Antibody Fv design against YlbF

The target was the cell fate regulator YlbF from Halanaerobium, possibly a single domain of it.

Target sequence: MATVMEYAEDLAEAIVDSQEFQDLREKEEKMVEDEDAKTMLDELNAKYQQAQMMQQNGQQMSDEQKQELQVMEQKMKQNDKIAEFYEAQNHFNQLMNSVNQVITQKLQGQEEDAE

Starting Fv, with each chain numbered sequentially: VH: QVQLVQSGAEVKKPGSSVKVSCKASGGFEFRYEYGWVRQAPGQGLEWVGSVDLMFDTTNYARKFQGRVTITADKSSNIAYMELTSLRFEDTAVYYCARFRDPFIKRLLPGIPDGNDVWGQGTTVTVSS VL: QSALTQPPSASGSPGQSVTISCTGTYNDPALFDPVSWYQQHAGKVPKLMIFENSKRPSGVPDRFSGSKSGNTASLTVSGLQAEDEADYYCSSEDGGTNTRVFGGGTKLTVL

Predicted complex (target, then binder):
Amino acid sequence: MATVMEYAEDLAEAIVDSQEFQDLREKEEKMVEDEDAKTMLDELNAKYQQAQMMQQNGQQMSDEQKQELQVMEQKMKQNDKIAEFYEAQNHFNQLMNSVNQVITQKLQGQEEDAE
Amino acid sequence: QVQLVQSGAEVKKPGSSVKVSCKASGGFEFRYEYGWVRQAPGQGLEWVGSVDLMFDTTNYARKFQGRVTITADKSSNIAYMELTSLRFEDTAVYYCARFRDPFIKRLLPGIPDGNDVWGQGTTVTVSS
Amino acid sequence: QSALTQPPSASGSPGQSVTISCTGTYNDPALFDPVSWYQQHAGKVPKLMIFENSKRPSGVPDRFSGSKSGNTASLTVSGLQAEDEADYYCSSEDGGTNTRVFGGGTKLTVL
């Protein structure tokens, strides 16, 4: 008779073997290897770091600086490798939410009499 | 400096709907998701759901699925939560809040954390 | 039922330390991480005290500290002061499901 932890190990293996997890890993690798995505992410990070330093010194971003950041954010949103990674993350999140829902519904069913 | 300003109190009948607004006075920021947390009288905080600004993806707590709609109008910087088929137990203060967007943090792990900001709350009373 | 369990109350005398626990219902670190802590005084909006298990936002005193070990997160308030009397909530971001949940809350009383 398998223990709760033995079933949990089997579940973990099934999750790792799922199409959703494998797709997530594949899309993440493709995004990390994409030079355009890498450049955009590096530039955005630098801009956010600059904004933080300015705020710490009592300064605020100019309207021009805010507009530049918005343009950079839109370019990131339009990158197909980043978009594919986002969608793969959402599919994996849906799988994990479904797994959690099965467990939660079983526990909640034990508490309820007629509902 | 950044504020989330919510619409005023609402009194509603059971079975009706309510739509609460939340304006980000400094504008929406890409690195946050914007969401709703409610608190019934004498009770704790309960997450209702959120919207991600990158791809307009919504996530709702299971208990509200089918009754709640969260949207964000990026041109006006106003987020909305609409809750339908109201029941007496929906009586609560509804807070809008911004939280770190987990996807953005994963993409930009060095991103400055920023600050969570909460709105002042909107009291929704469901009574006959 | 909440997926995060907190004791309903905690208390201490001024100058003491109090630790509030927050335990996940399901023991899977990928489903219960990172943890945030919120303070709420009566009639006020919640305030973030701890994020990413142990980090403090700017302006939060260092007598507030957070930790997480396995499926249990802890908020410790050292050098307890009267103004620390409030409700405290833990919250979890689930990186695997992109959802958020709050614990039931702990009323901290300063004696």
């Amino acid at each position: 008779m398998a223990t709760v932890m033995e079933y949990a190990e089997d579940l973990a293996e099934a999750i790792v073997d799922s199409q959703e997890f494998q797709d997530l890993r594949e899309k993440e690798e493709k995004m990390v290897e994409d030079e355009d995505a890498k450049t955009m992410l590096d530039e955005l990070n630098a801009k956010y770091q600059q904004a933080q330093m300015m705020q710490q010194n009592g300064q605020q971003m100019s309207d021009e600086q805010k507009q530049e950041l918005q343009v950079m954010e839109q370019k990131m949103k339009q990158n197909d490798k980043i978009a594919e990674f986002y969608e793969a993350q959402n599919h994996f999140n849906q799988l994990m939410n479904s797994v959690n829902q099965v467990i939660t519904q079983k526990l909640q069913g034990q508490e309820e009499d007629a509902e | 400096q950044v504020q989330l300003v919510q619409s005023g109190a609402e009194v509603k009948k059971p079975g009706s709907s309510v739509k609460v607004s939340c304006k980000a006075s400094g504008g929406f920021e890409f690195r946050y998701e914007y969401g709703w947390v409610r608190q019934a009288p004498g009770q704790g905080l309960e997450w209702v759901g959120s919207v991600d600004l990158m791809f307009d993806t919504t996530n709702y707590a299971r208990k509200f699925q089918g009754r709640v709609t969260i949207t964000a109008d990026k041109s006006s910087n106003i987020a909305y939560m609409e809750l339908t088929s109201l029941r007496f137990e929906d009586t609560a203060v509804y807070y809008c809040a911004r939280f770190r967007d987990p996807f953005i943090k994963r993409l930009l792990p060095g991103i400055p954390d920023g600050n969570d900001v909460w709105g002042q709350g909107t009291t929704v009373t469901v009574s006959s | 039922q909440s997926a995060l369990t907190q004791p309903p109350s905690a208390s201490g005398s001024p100058g003491q330390s109090v630790t509030i626990s927050c335990t996940g219902t399901y023991n899977d670190p990928a489903l219960f991480d990172p943890v945030s802590w919120y303070q709420q005084h009566a009639g006020k909006v919640p305030k973030l005290m701890i994020f990413e298990n142990s980090k403090r936002p700017s302006g939060v005193p260092d007598r507030f500290s957070g930790s997480k070990s396995g499926n249990t997160a802890s908020l410790t308030v050292s050098g307890l002061q009267a103004e620390d009397e409030a409700d405290y909530y833990c919250s979890s971001e689930d990186g695997g499901t992109n959802t958020r949940v709050f614990g039931g809350g702990t009323k901290l009383t300063v004696l």

All structures and binding outcomes here are computational predictions, not measurements, and experiments would be needed to confirm them.

The first variant combined heavy R106L and P112D with light G96F and T97S, and the modelled interaction got weaker. Originally, heavy Arg106 formed a salt bridge with target Glu28, heavy Pro112 lay against target Tyr48 and Gln52, and light Thr97 met target Asn97. The variant had no reliable placement, leaving the cause unclear, and the starting design remained the current lead.

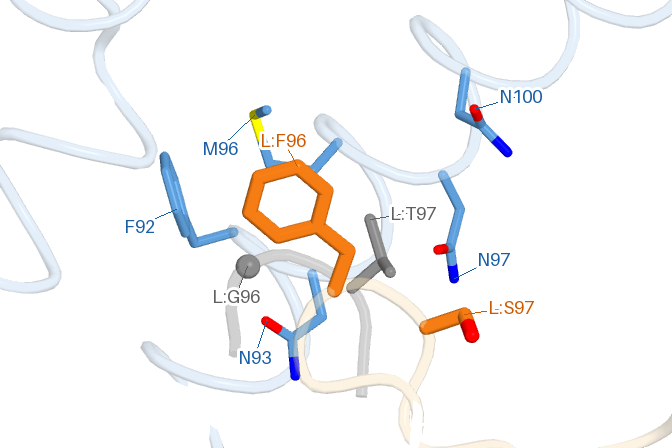
Light G96F and T97S near target Asn93, Met96 and Asn97, with old side chains gray, new ones orange and target residues blue. These views use one predicted model apiece and draw its polar contacts as dashes; only those that persist from model to model count as bonds in the text.

Heavy Y34I and P112D had a positive predicted effect and were carried forward. Heavy position 34 made no consistent target contact before or after. Heavy Asp112 exchanged proline's packing for a backbone hydrogen bond to target Gln52. Removing the proline ring may have freed the backbone for this bond, although neither mutation was tested alone.

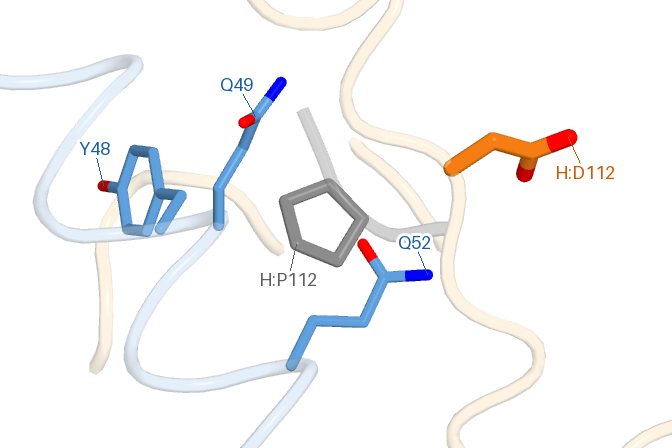
Heavy P112D with target Tyr48, Gln49 and Gln52.

Heavy F28Q, F103L and I104M were disfavored by the calculation. Heavy Phe103 had rested on target Ile82, Phe85 and Tyr86, whereas leucine kept only Tyr86 and moved toward the polar Gln89 and Asn90. Heavy Met104 gained packing on target Met76 and Tyr86, and heavy position 28 stayed peripheral. A flat aromatic ring may have suited the hydrophobic patch better than leucine.

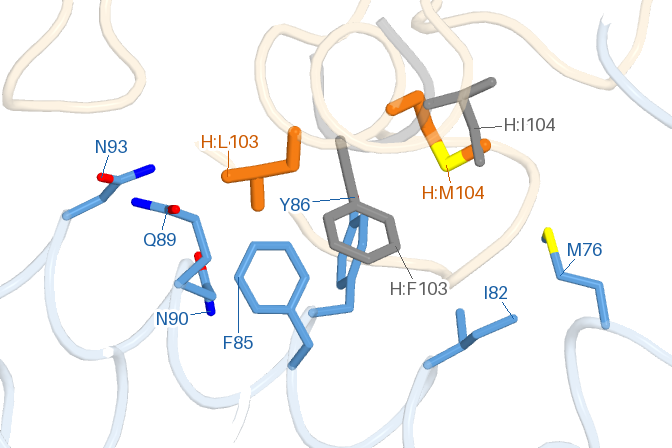
Heavy F103L and I104M with target Met76, Ile82, Phe85 and Tyr86.

With heavy D52E and M54L plus light G95S, the modelled interaction got stronger, giving a new lead. Heavy Glu52 preserved the hydrogen bond to target Tyr86. Heavy Leu54 kept a backbone bond to target Lys77 but shifted its packing from Met76 and Lys77 to Glu73, while light Ser95 just reached target Asn93. Elsewhere, heavy Gly26 gained a backbone bond to target Lys66 and heavy Ile104 packed against target Tyr48, so the benefit may have been spread out.

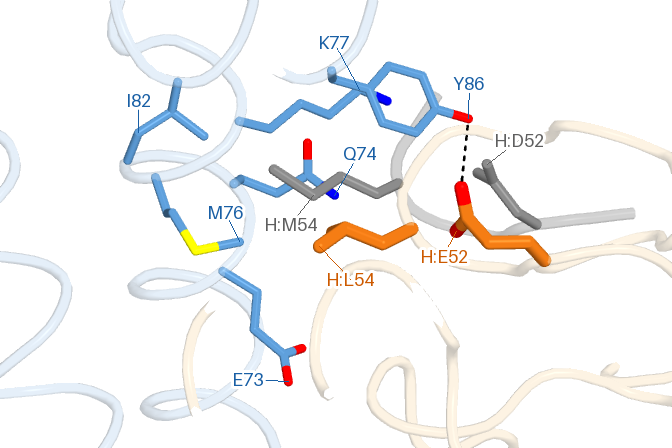
Heavy M54L and D52E with target Glu73, Met76, Lys77 and Tyr86.

The predicted effect of heavy R106K and L107P with light T97A was strongly negative. In the current lead, heavy Leu107 sat among target Met31, Leu41, Met76 and Phe85, and light Thr97 lay against target Met96 and Asn97. The variant's position was uncertain, but proline could plausibly have bent CDR-H3 and left that hydrophobic cluster poorly filled.

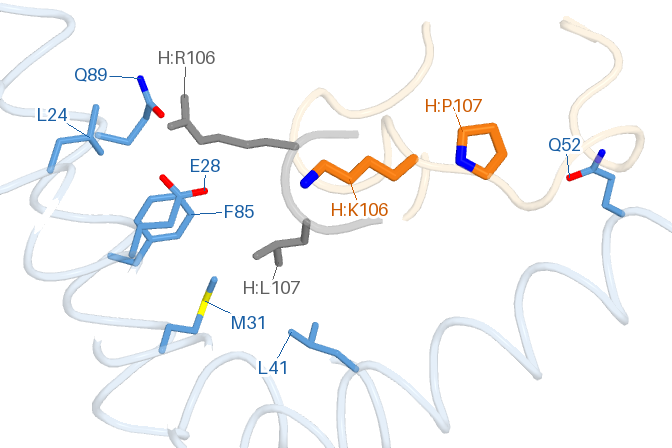
Heavy R106K and L107P overlaid on the earlier design's pose, with target Glu28, Met31, Leu41 and Phe85.

Heavy F103M with light Y26F and T97N made the modelled interaction much weaker. Like leucine before it, heavy Met103 lost target Ile82 and picked up Gln89, again suggesting a preference for the ring. Light Asn97 only brushed the target where threonine had packed, and light Phe26 added little. Backbone bonds from the heavy chain to target Gln60 and Lys66 also disappeared.

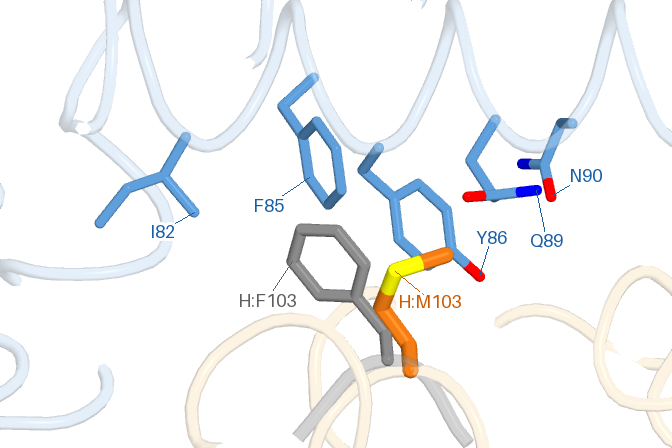
Heavy F103M with target Ile82, Phe85, Tyr86 and Gln89.

The calculation favored heavy R31V and R106S with light N53V and N98K, and this variant became the current lead. The Fv shifted on the target. Heavy Val31 packed against target Leu44 as well as Tyr48, a good chemical match for a nonpolar side chain, and heavy Glu29 gained a hydrogen bond to that tyrosine. Light Lys98 bonded to target Tyr86 and Asn90, where asparagine had hardly reached the surface, while light position 53 stayed out of contact. Heavy Ser106 kept the bond to target Gln89 without arginine's salt bridge, which was apparently dispensable in this setting.

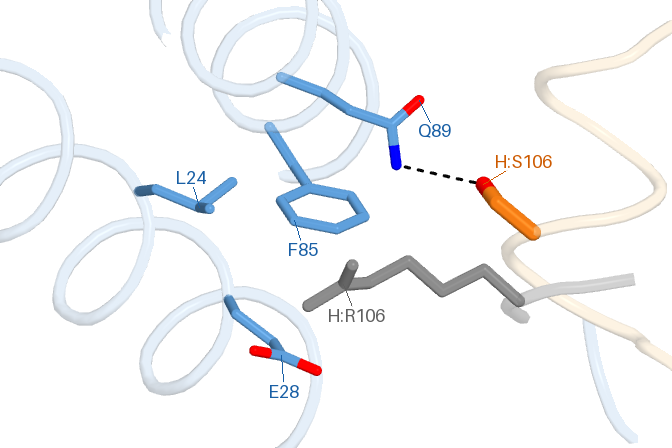
Heavy R106S with target Glu28, Phe85 and Gln89.

Heavy L53F and R100Y were heavily disfavored by the calculation. Both positions were marginal to the interface before and after, so their own contacts did not explain the result. Heavy Glu29 lost its bond to target Tyr48 and heavy Phe30 left target Leu44, hinting that the new rings disturbed neighboring loops.

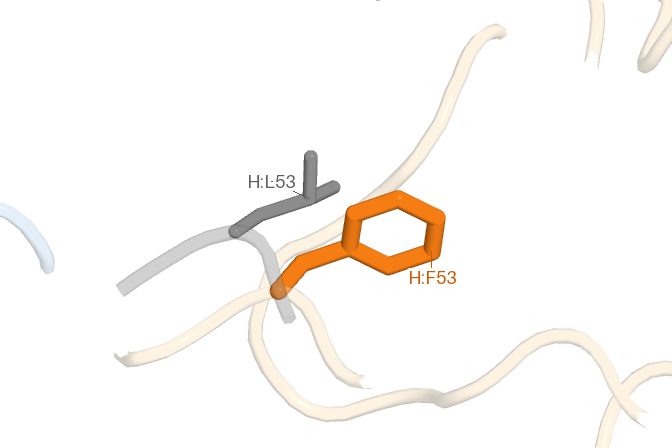
Heavy L53F, with no target residue close enough to be drawn.

Combining heavy E29F and L108E with light N27R and K98G had a large negative predicted effect. Heavy Phe29 and light Gly98 lacked their predecessors' hydrogen bonds to target Tyr48, Tyr86 and Asn90. Heavy Leu108 had packed on target Leu44 and Asn45, but glutamate, a poor partner for leucine, only grazed Asn45. Light position 27 stayed at the edge, and new packing by heavy Phe28 evidently did not compensate.

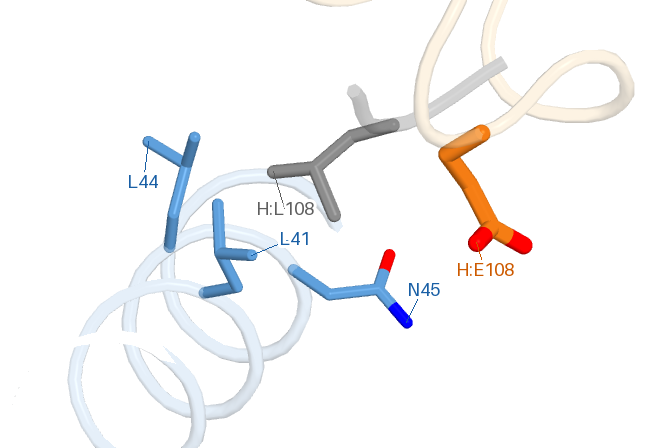
Heavy L108E with target Leu41, Leu44 and Asn45.

The modelled interaction also weakened sharply with heavy E29N, L53T, L108K and I111T. No dependable binding arrangement emerged. Heavy Leu108 and Ile111 had covered target Leu44 and Tyr48, so making both polar probably removed useful hydrophobic packing, though the other two mutations may have contributed.

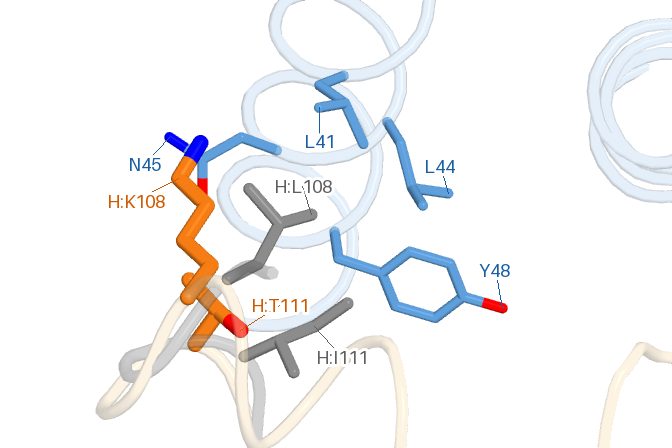
Heavy L108K and I111T overlaid on the earlier design's pose, with target Leu44, Asn45 and Tyr48.

Heavy E29D and I111L with light G96F strengthened the modelled interaction, and all three were kept. Heavy Asp29 retained the hydrogen bond to target Tyr48 and now packed against it too, while heavy Leu111 took over isoleucine's contact with the same ring. Light Phe96 lay across target Asn93, Met96 and Asn97, a stretch that glycine had scarcely touched. This added surface was a likely contributor, even though the mutation had also appeared in the disfavored first variant.

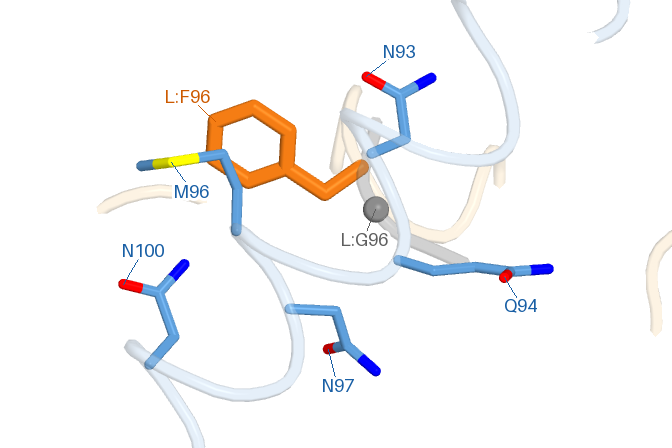
Light G96F with target Asn93, Met96 and Asn97.

Heavy R100L and L108V with light F32I left the modelled interaction essentially unchanged, and the current lead was retained. Heavy position 100 and light position 32 had no lasting target contacts either way. The shorter heavy Val108 kept target Asn45 but lost Leu44, which heavy Ile104 and Leu111 covered instead, perhaps making up the difference.

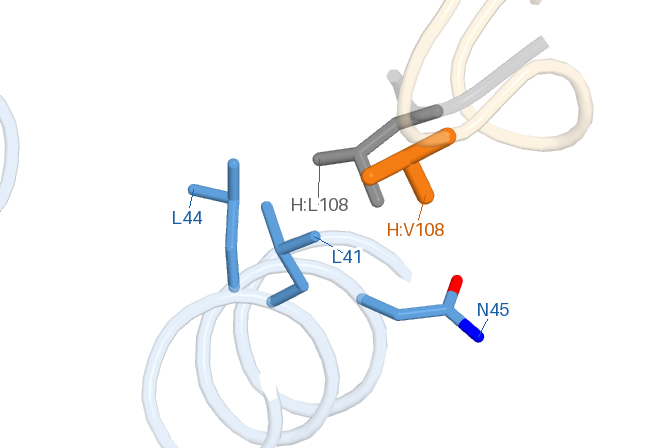
Heavy L108V with target Leu41, Leu44 and Asn45.

Heavy L54W, F103I, L107F and N115V were strongly disfavored by the calculation. The variant could not be placed with confidence. Larger rings at heavy 54 and 107 may have crowded sites that leucine already filled, beside target Met76 and Phe85 respectively, and heavy 103 again lost its aromatic ring.

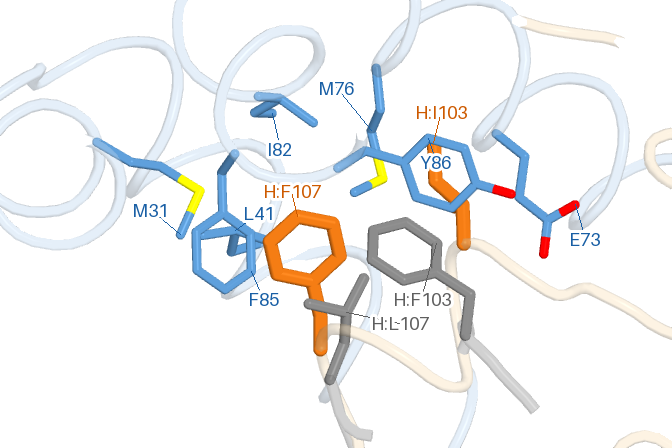
Heavy L107F and F103I with target Met31, Leu41, Ile82, Phe85 and Tyr86.

For heavy V31K, E52D and D112P with light S95V, the predicted effect was markedly negative. These mutations put a charge where heavy Val31 had met target Tyr48, shortened the acid bonded to target Tyr86, and restored proline beside target Gln52. All four replaced residues introduced by earlier favored variants, but without a trustworthy structure their effects could not be separated.

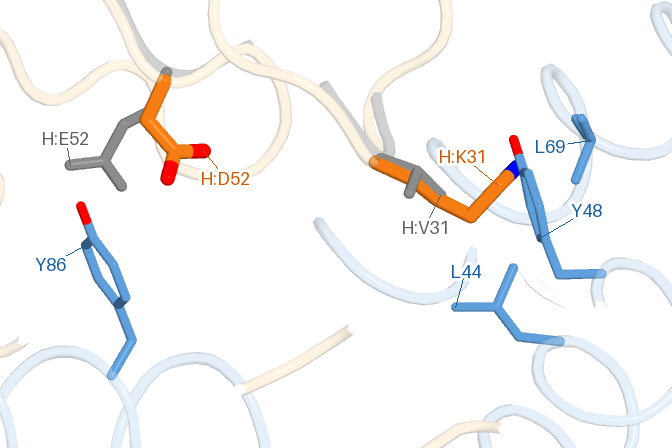
Heavy V31K and E52D overlaid on the earlier design's pose, with target Leu44, Tyr48 and Tyr86.

Heavy L54K, F55G and L108I with light F96L gave a far weaker modelled interaction. The new contacts were unresolved. Heavy Phe55 had packed on target Lys77, Ala83 and Tyr86, which glycine could hardly replace, and heavy Lys54 may have been repelled by target Lys77. Light Leu96 also offered less surface than phenylalanine.

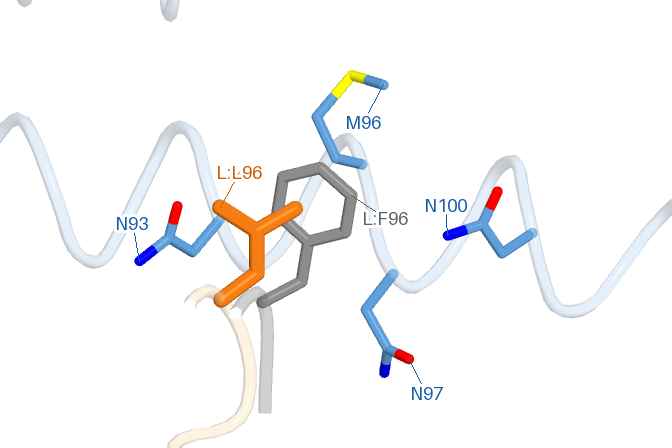
Light F96L overlaid on the earlier design's pose, with target Asn93, Met96 and Asn97.

The best design overall carried heavy E29D, R31V, Y34I, D52E, M54L, R106S, I111L and P112D, with light N53V, G95S, G96F and N98K. The calculation favored it greatly over the start and modelled its interface with confidence.

Final sequence: VH: QVQLVQSGAEVKKPGSSVKVSCKASGGFDFVYEIGWVRQAPGQGLEWVGSVELLFDTTNYARKFQGRVTITADKSSNIAYMELTSLRFEDTAVYYCARFRDPFIKSLLPGLDDGNDVWGQGTTVTVSS VL: QSALTQPPSASGSPGQSVTISCTGTYNDPALFDPVSWYQQHAGKVPKLMIFEVSKRPSGVPDRFSGSKSGNTASLTVSGLQAEDEADYYCSSEDSFTKTRVFGGGTKLTVL

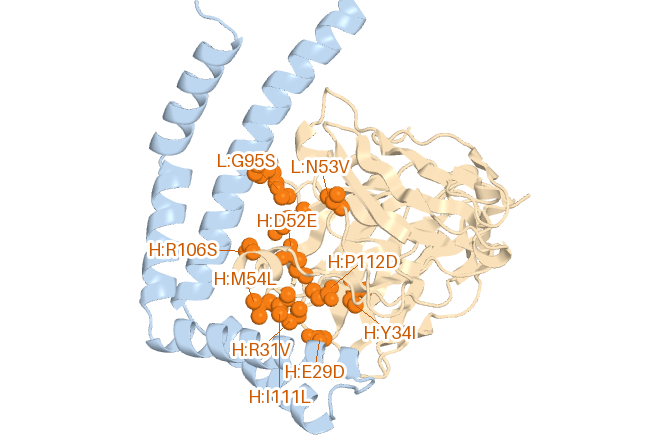
The final complex, with the target pale blue, the binder pale orange and side chains differing from the start as orange spheres.

Although mutations were only tested in groups, the predictions favored hydrophobic coverage of the target's helices. This meant heavy Phe103 and Phe55 around target Tyr86, heavy Leu107 against target Met31, Leu41 and Phe85, heavy Phe30 and Leu54 at target Met76, and light Phe96 at target Met96. Target Leu44 and Tyr48 suited aliphatic side chains at heavy 31, 108 and 111. Favored polar contacts joined heavy Asp29 to target Tyr48, heavy Ser106 to target Gln89, heavy Glu52 and Thr57 to target Tyr86, and light Lys98 to target Tyr86 and Asn90. The calculation disfavored variants that removed the rings at heavy 55 or 103, put a charge at heavy 54 or 108, introduced proline at heavy 107 or 112, or added aromatic bulk at heavy 53, 54 or 107.